# Design review: a minibinder against GlcG

The target is the GlcG protein from Alphaproteobacteria.

Target sequence: MVALATATQIAQTAFTEGEKHGVTVMSVVVTDAGGHIRLAMRSDSQGIFGVDTATGKARTALGFNRTSLHLSKIFTDPCAVAAITAATGGAFVPLGGGVVVQQDGVTVGAAAVSGGLPDVDEAIIVAAVEAAGLTVLR

The starting design is a helical minibinder of 81 residues: SKSAAEEFYELVPIIDKILKDNPGDEEIQLQLELVEEAKAAAEAAKGMSPAGYQRKIRALRDLLRLILKYMRAKLAHKASQ

Folding the sequences together gives this model.
Amino acid sequence: MVALATATQIAQTAFTEGEKHGVTVMSVVVTDAGGHIRLAMRSDSQGIFGVDTATGKARTALGFNRTSLHLSKIFTDPCAVAAITAATGGAFVPLGGGVVVQQDGVTVGAAAVSGGLPDVDEAIIVAAVEAAGLTVLR
Amino acid sequence: SKSAAEEFYELVPIIDKILKDNPGDEEIQLQLELVEEAKAAAEAAKGMSPAGYQRKIRALRDLLRLILKYMRAKLAHKASQ
Repeated sequence: MVALATATQIAQTAFTEGEKHGVTVMSVVVTDAGGHIRLAMRSDSQGIFGVDTATGKARTALGFNRTSLHLSKIFTDPCAVAAITAATGGAFVPLGGGVVVQQDGVTVGAAAVSGGLPDVDEAIIVAAVEAAGLTVLR
Repeated sequence: SKSAAEEFYELVPIIDKILKDNPGDEEIQLQLELVEEAKAAAEAAKGMSPAGYQRKIRALRDLLRLILKYMRAKLAHKASQ
């Protein structure tokens, strides 16, 4: 299970990494291995959907054991995605930026960014997780 | 009432038929990777404790339910075009 202190480090690093990519308005969510939020951080100026979107990305990655960017290339029909996202109350968000977090090959949680383009959101959260000494399931 | 395992193994042939019946639908065929992985995981889970198996097979059943709902929604949209 990812500890709160580690989740805090991941989120703070994600904001620093976001600056490098020109992404200054974003949300970061870190969950435990059950998909329950350990930490959510949102930029002062980001609107009300950022945390929910990041949470969905993290949970989607966790449920399928793949990055949400990879899942965005598998779940490609927009109408079907919208229907399932609505039916799951926002838990199904197959958009890039969510990853499974592992320690020594064991899933300890999930983490996600929502703020930039999907590839960039993923790059941000991967760098943040790795800087904390954890690995991302690719 | 059906167990999670009974439901999982009932969903497999339903999904396999959709894959078989839509060989030229690239979006449907993309699901094959996830479906085959779930089948393999279900077989591997048979070596777990009874409680571990039940937790794993429930998660895999829910995954197949989601995949099937996606496939049906995609096909219903295509039919309306």

The site on the target centres on a hydrophobic patch made of F64, L71, I74, F75, A80, I84 and F92. Polar residues border it, with R66 and H70 along one edge and the loop residues T76 and D77 along another. The binder meets this surface with its second and third helices. All structures, and every gain or loss in binding, are computed predictions that no experiment has checked.

Each mutant is built on the best design so far, called the baseline, and is compared with it.

## 1. Q31Y/Y70G

Q31Y/Y70G gives a large predicted loss against the starting design. In the baseline, binder Q31 on helix 2 hydrogen-bonds to the backbone of target I74 and rests against F75. Binder Y70 on helix 3 lies against target F75, D77 and A80 and hydrogen-bonds to the backbone of T76 and D77.

The mutant cannot be placed reliably on the target. Glycine removes the whole side chain and tends to weaken a helix, while tyrosine may crowd position 31, so either edit could be responsible.

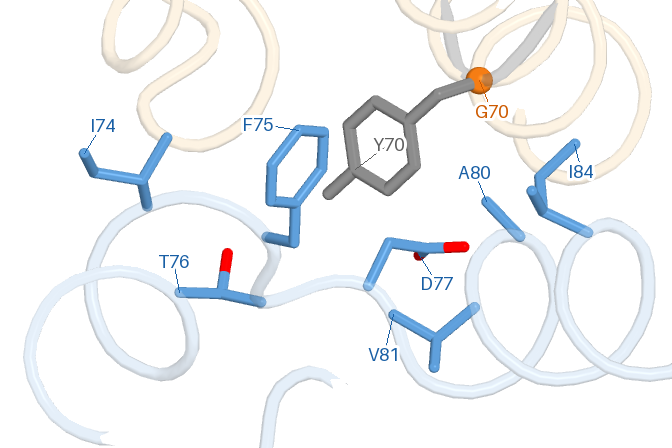
Y70G laid onto the baseline pose near target F75, T76, D77 and A80, with the old side chain in gray, the new residue in orange and target residues in blue. Only one of the repeated predictions is pictured each time, with dashes for its possible hydrogen bonds; the text follows the consensus of the predictions, so the two can differ.

## 2. L30F/E33K

The prediction for L30F/E33K is a large loss. Both positions lie on helix 2, where L30 touches target I74 and E33 forms a salt bridge with target R66. No dependable complex emerges for the mutant. Lysine would put a positive charge beside the arginine, and phenylalanine may be too bulky at 30, but the two effects cannot be separated.

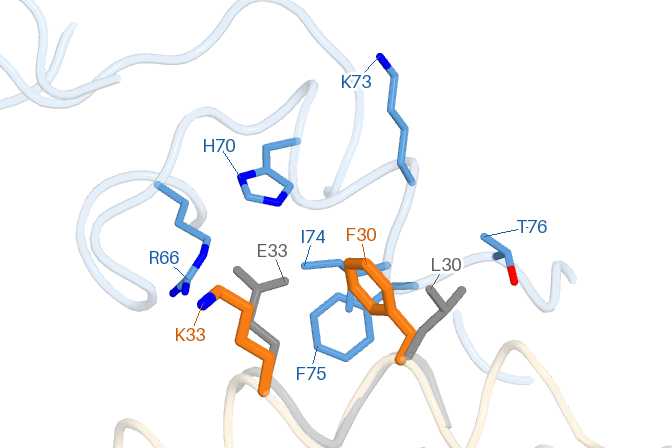
L30F/E33K superposed on the baseline pose, with target R66, H70 and I74.

## 3. Q31M/E37F

Q31M/E37F brings a predicted loss. Binder E37 on helix 2 makes a second salt bridge to target R66, which phenylalanine cannot form. Methionine at 31 likewise cannot donate glutamine's hydrogen bond to the target backbone. Giving up these polar contacts is a plausible cause, although the mutant's position on the target is uncertain.

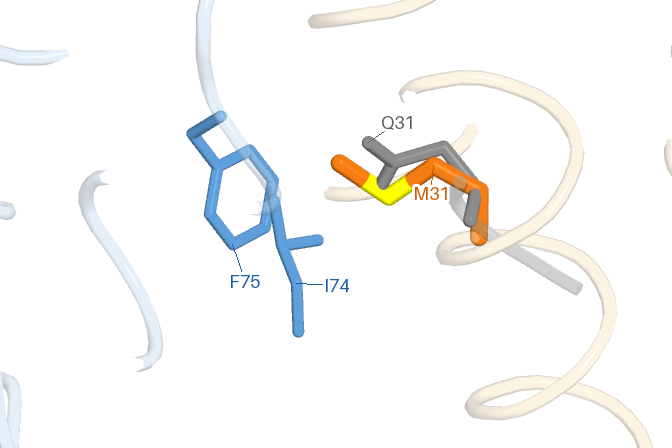
Q31M overlaid on the baseline pose beside target I74 and F75.

## 4. E37D

E37D yields a predicted gain and becomes the baseline. Aspartate keeps the salt bridge to target R66 with a side chain one carbon shorter, and binder L34 no longer touches that arginine. The shorter acid may give up less freedom on pairing, or hold R66 in a better position. The gain belongs to this single edit, though the contacts alone do not explain it.

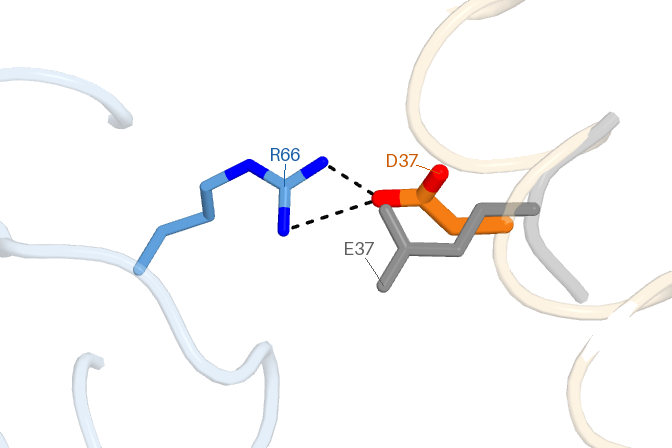
E37D next to target R66.

## 5. Q31I/E33F

With Q31I/E33F, the predicted loss is large. In the new baseline, binder E33 both pairs with target R66 and hydrogen-bonds to H70, and phenylalanine can replace neither interaction. Isoleucine at 31 gives up the hydrogen bond to target I74 and branches close to the backbone, which suits a helix less well. With no trustworthy model of the complex, these remain possible reasons.

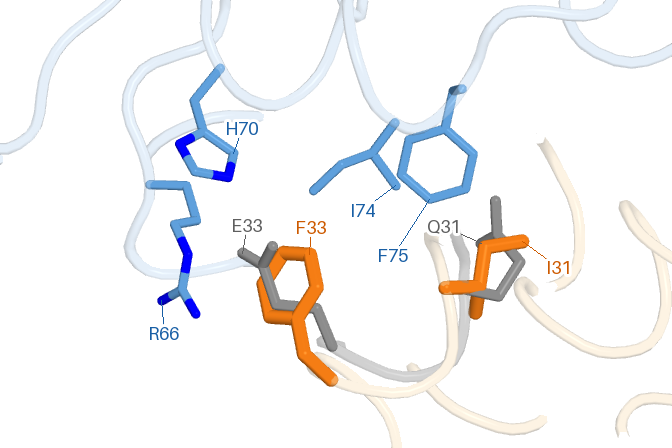
Q31I/E33F placed on the baseline pose, with target R66, H70, I74 and F75.

## 6. L34F/Y70M

A large predicted loss follows from L34F/Y70M. Binder L34 on helix 2 sits in the middle of the hydrophobic patch, among target F64, L71, I74 and F75. A rigid ring may not fit that space. Methionine at 70 remains hydrophobic but lacks tyrosine's ring and hydroxyl. The mutant has no well-defined binding mode, which suggests that hydrophobicity alone is insufficient at one or both positions.

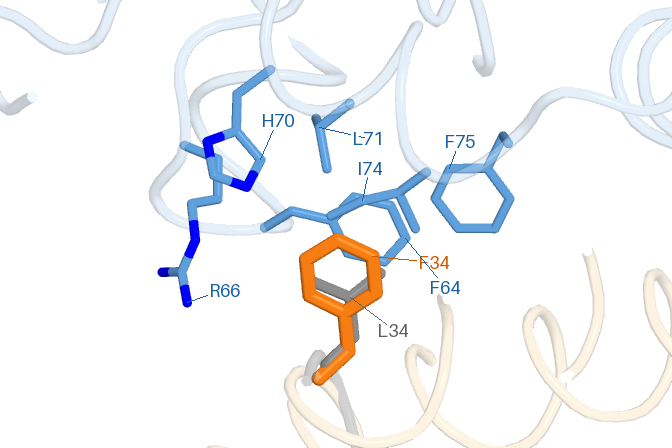
L34F laid onto the baseline pose among target F64, L71, I74 and F75.

## 7. Y70E/K74Y

Y70E/K74Y produces a large predicted loss. Binder Y70 and K74 are one turn apart on helix 3, and both touch target D77 in the baseline. Glutamate would strip the aromatic cover from target F75 and A80 and bring a negative charge near D77, just as K74Y removes a positive one. That mismatch may be why the mutant finds no reliable placement.

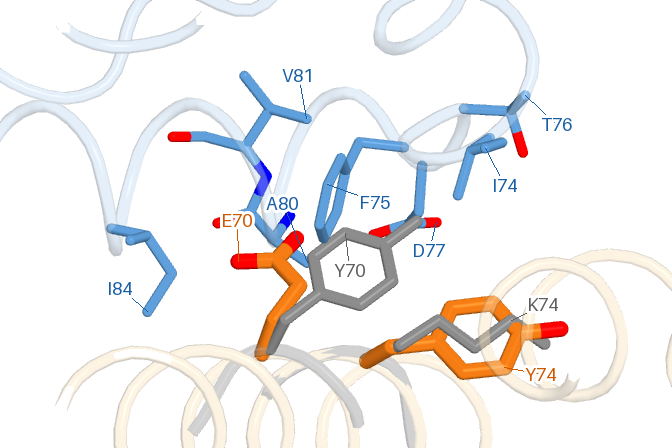
Y70E/K74Y superposed on the baseline pose near target F75, D77 and A80.

## 8. E27V/L63M

For E27V/L63M the result is a predicted gain, and both edits are carried forward. Binder E27 on helix 2 hydrogen-bonds to target T76 but sits close to the like charge of D77. Valine only grazes those two residues. On helix 3, M63 lies against target F64 as leucine does, while binder L66 loses its contact with F75.

Relief of charge repulsion plausibly outweighs the lost hydrogen bond, though a better fit by methionine could also contribute.

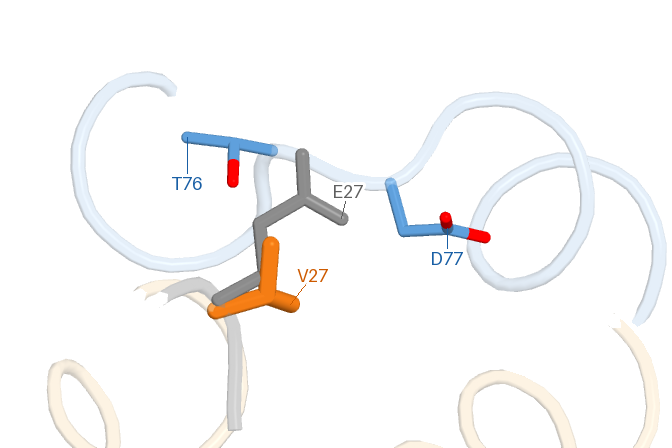
E27V beside target T76 and D77.

## 9. L34M/D37E

L34M/D37E comes out as a predicted loss. Methionine at 34 keeps target F64, I74 and F75, but trades L71 for a contact with R66. Glutamate at 37 still forms the salt bridge, while binder E33 loses its hydrogen bond to target H70. The longer side chains may disturb the arrangement around R66. The result agrees with the preference for aspartate in mutant 4, and leaves methionine's own effect unknown.

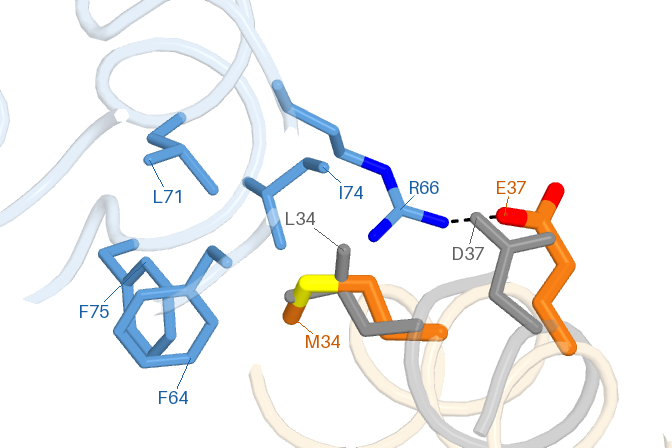
L34M/D37E with target F64, R66, L71, I74 and F75.

## 10. Q31L/K74H

Q31L/K74H gives a predicted gain, and the baseline takes on both edits. Leucine at 31 exchanges glutamine's backbone hydrogen bond for nonpolar contact with both target I74 and F75. Histidine at 74 stays against target D77 and adds a hydrogen bond that lysine does not make.

Each edit appears to suit its surroundings, with a hydrophobic side chain facing the patch and a hydrogen-bond donor facing the acid. This mutant does not show how they share the gain.

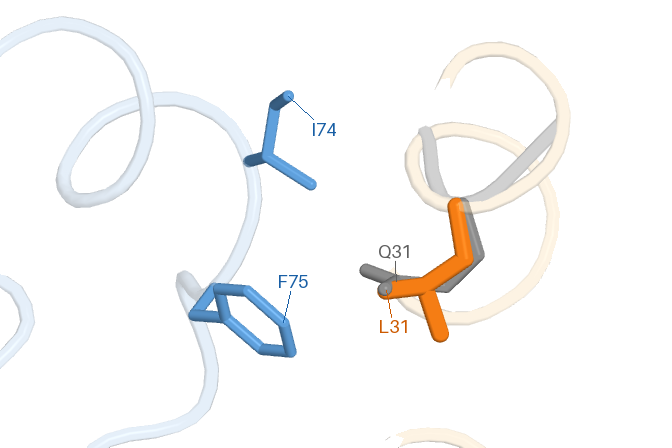
Q31L against target I74 and F75.

## 11. V27S/L31Y

The outcome of V27S/L31Y is a large predicted loss. Binder V27 makes little contact, whereas L31 lies directly on target I74 and F75. The mutant's bound position is unresolved, as it is for mutant 1, which also has tyrosine at 31. A large ring with a polar tip may fit poorly there, but both mutants carry a second edit.

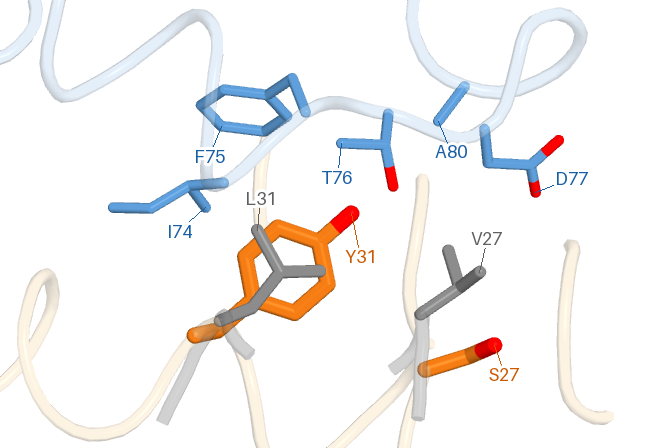
V27S/L31Y near target I74, F75, T76 and D77.

## 12. L30K/L31A

L30K/L31A leaves predicted binding about unchanged, and the baseline stays. Lysine at 30 still leans on target I74, presumably through its hydrocarbon stem. Alanine at 31 loses F75 and only brushes I74, while binder E33 gains packing against target R66 and H70. Those additions may offset the smaller side chain. Neither leucine is indispensable, at least in this combination.

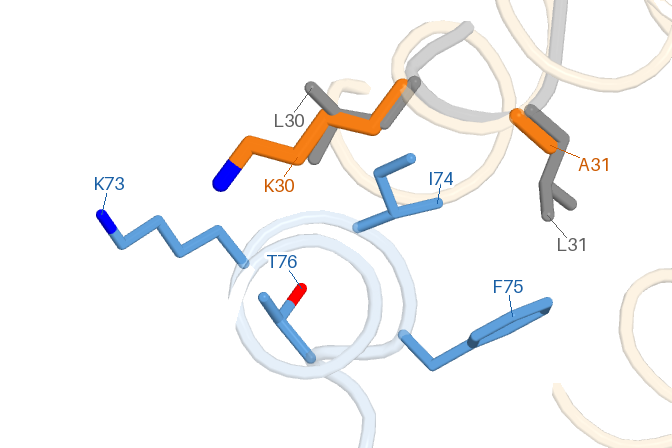
L30K/L31A with target K73, I74, F75 and T76.

## 13. V27Y/L30H

V27Y/L30H leads to a large predicted loss. Tyrosine at 27 now presses against target T76 and D77, and histidine at 30 keeps the I74 contact while adding a hydrogen bond to T76. These contacts do not account for the result. One possibility is that two rings at the rim displace water from the polar loop without adequately replacing it.

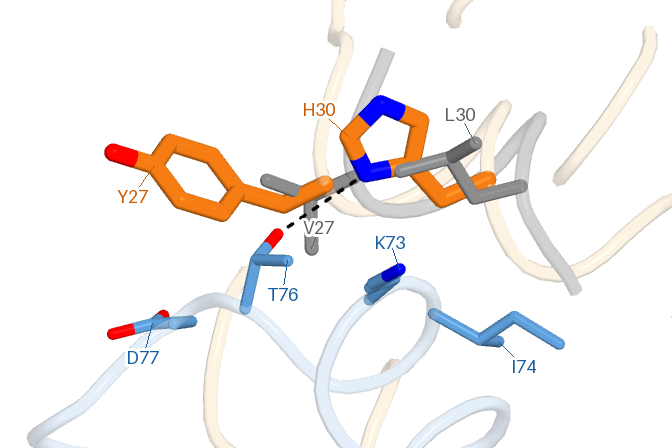
V27Y/L30H beside target K73, I74, T76 and D77.

## 14. L30A/L34Q

A large loss is predicted for L30A/L34Q. Alanine at 30 still reaches target I74. Glutamine at 34 touches F64 and R66 and hydrogen-bonds to both, in the case of F64 through its backbone, but it abandons L71, I74 and F75. Binder E33 also loses its salt bridge to target R66 and its hydrogen bond to H70.

A polar residue at 34 seems to uncover the hydrophobic centre and disrupt the neighbouring network, although L30A may add to the cost.

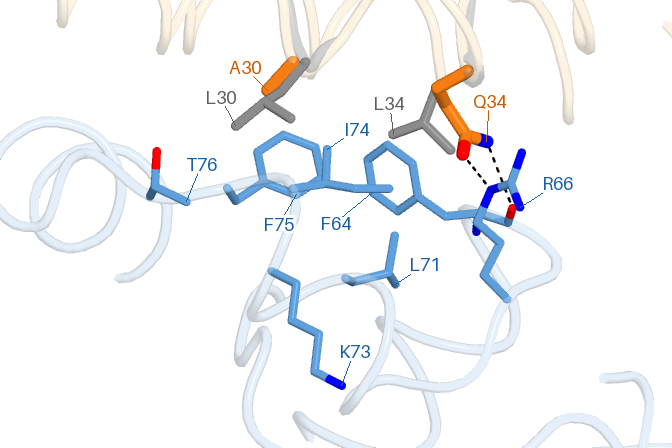
L30A/L34Q among target F64, R66, L71, I74 and F75.

## 15. L30E/Y70E

L30E/Y70E shows a large predicted loss. The edits put acids where the baseline has L30 against target I74 and Y70 against F75, D77 and A80, and no credible complex results. As in mutant 7, the missing tyrosine and repulsion from D77 are likely contributors. Every mutant that replaces Y70 fares badly, though none replaces it alone.

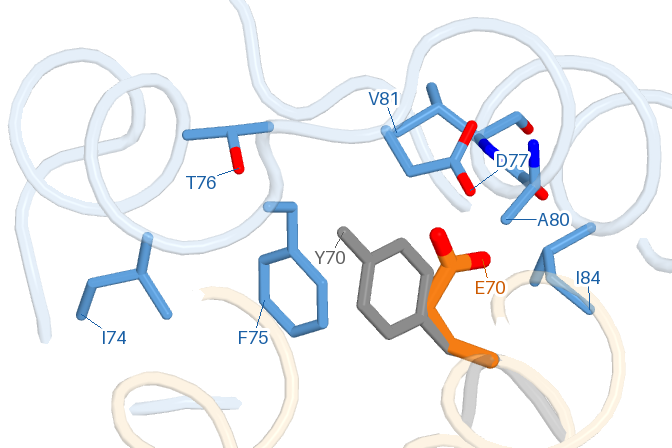
Y70E overlaid on the baseline pose near target F75, T76, D77 and A80.

## 16. L30W/H74K

From L30W/H74K comes a large predicted loss. Tryptophan at 30 keeps target I74 and extends to T76. Lysine at 74 still touches target D77 but lacks histidine's hydrogen bond, and binder L34 regains its contact with target R66. The lost hydrogen bond may matter, as may the bulk at 30, where phenylalanine, histidine and tryptophan all accompany large predicted losses.

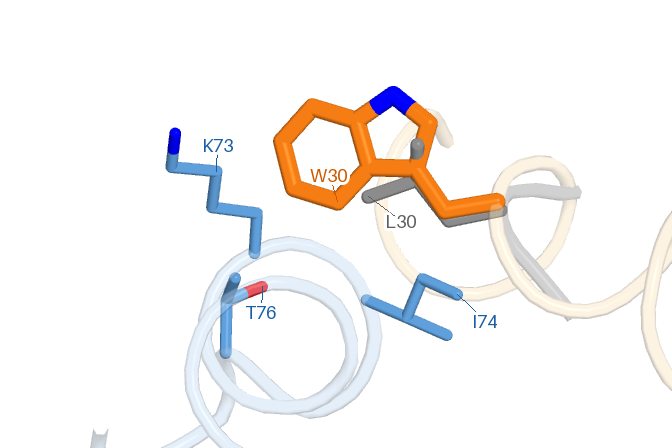
L30W next to target K73, I74 and T76.

## 17. E33Y/L34Y

E33Y/L34Y results in a large predicted loss. Tyrosine at 33 removes the charge that pairs with target R66, and tyrosine at 34 would push a ring and a hydroxyl into the space among F64, L71, I74 and F75. Either could spoil the fit, but the modelled complex is too uncertain to show which does.

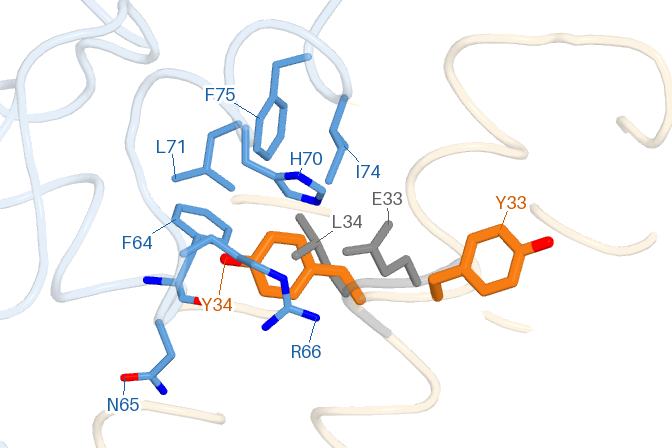
E33Y/L34Y placed on the baseline pose, with target F64, R66, H70, L71, I74 and F75.

## The final design

The best design is mutant 10, which carries E27V/Q31L/E37D/L63M/K74H and shows a large predicted gain over the start. Its interface is modelled with confidence.

Final sequence: SKSAAEEFYELVPIIDKILKDNPGDEVIQLLLELVEDAKAAAEAAKGMSPAGYQRKIRALRDMLRLILKYMRAHLAHKASQ

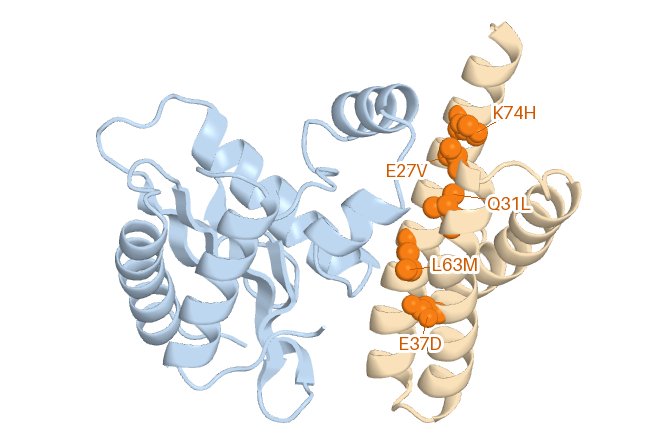
The whole final complex, with the target in pale blue, the binder in pale orange and the side chains that differ from the start as orange spheres.

## What this target wants from a binder

The predictions favor an aliphatic centre on helix 2. Binder L34 covers target F64, L71, I74 and F75, supported by L31 on I74 and F75 and by L30 on I74. Positions 30 and 31 allow some latitude, since lysine and alanine together are tolerated.

On helix 3, they favor tyrosine at 70, which combines packing with hydrogen bonds to the backbone of target T76 and D77. Binder M63, L66 and I67 gather on target F64, with L66 also reaching I84 and F92. Binder A73 meets target A80, and binder H77 meets target C79. Of these five supporting positions, only 63 is varied.

At the edges, the favored residues complement the target's charges. Binder E33 and D37 both pair with target R66, and aspartate is preferred to glutamate at 37. Near target D77, the best design has a hydrogen-bonding histidine at 74 and a small, neutral valine at 27.

The predictions disfavor rings at binder positions 27, 30, 31, 33, 34 and 37, a polar residue at 34, removal of either acid facing R66, replacement of Y70, and negative charge near target D77. Only the preference for D37 rests on a single edit, so the others are inferences from paired changes.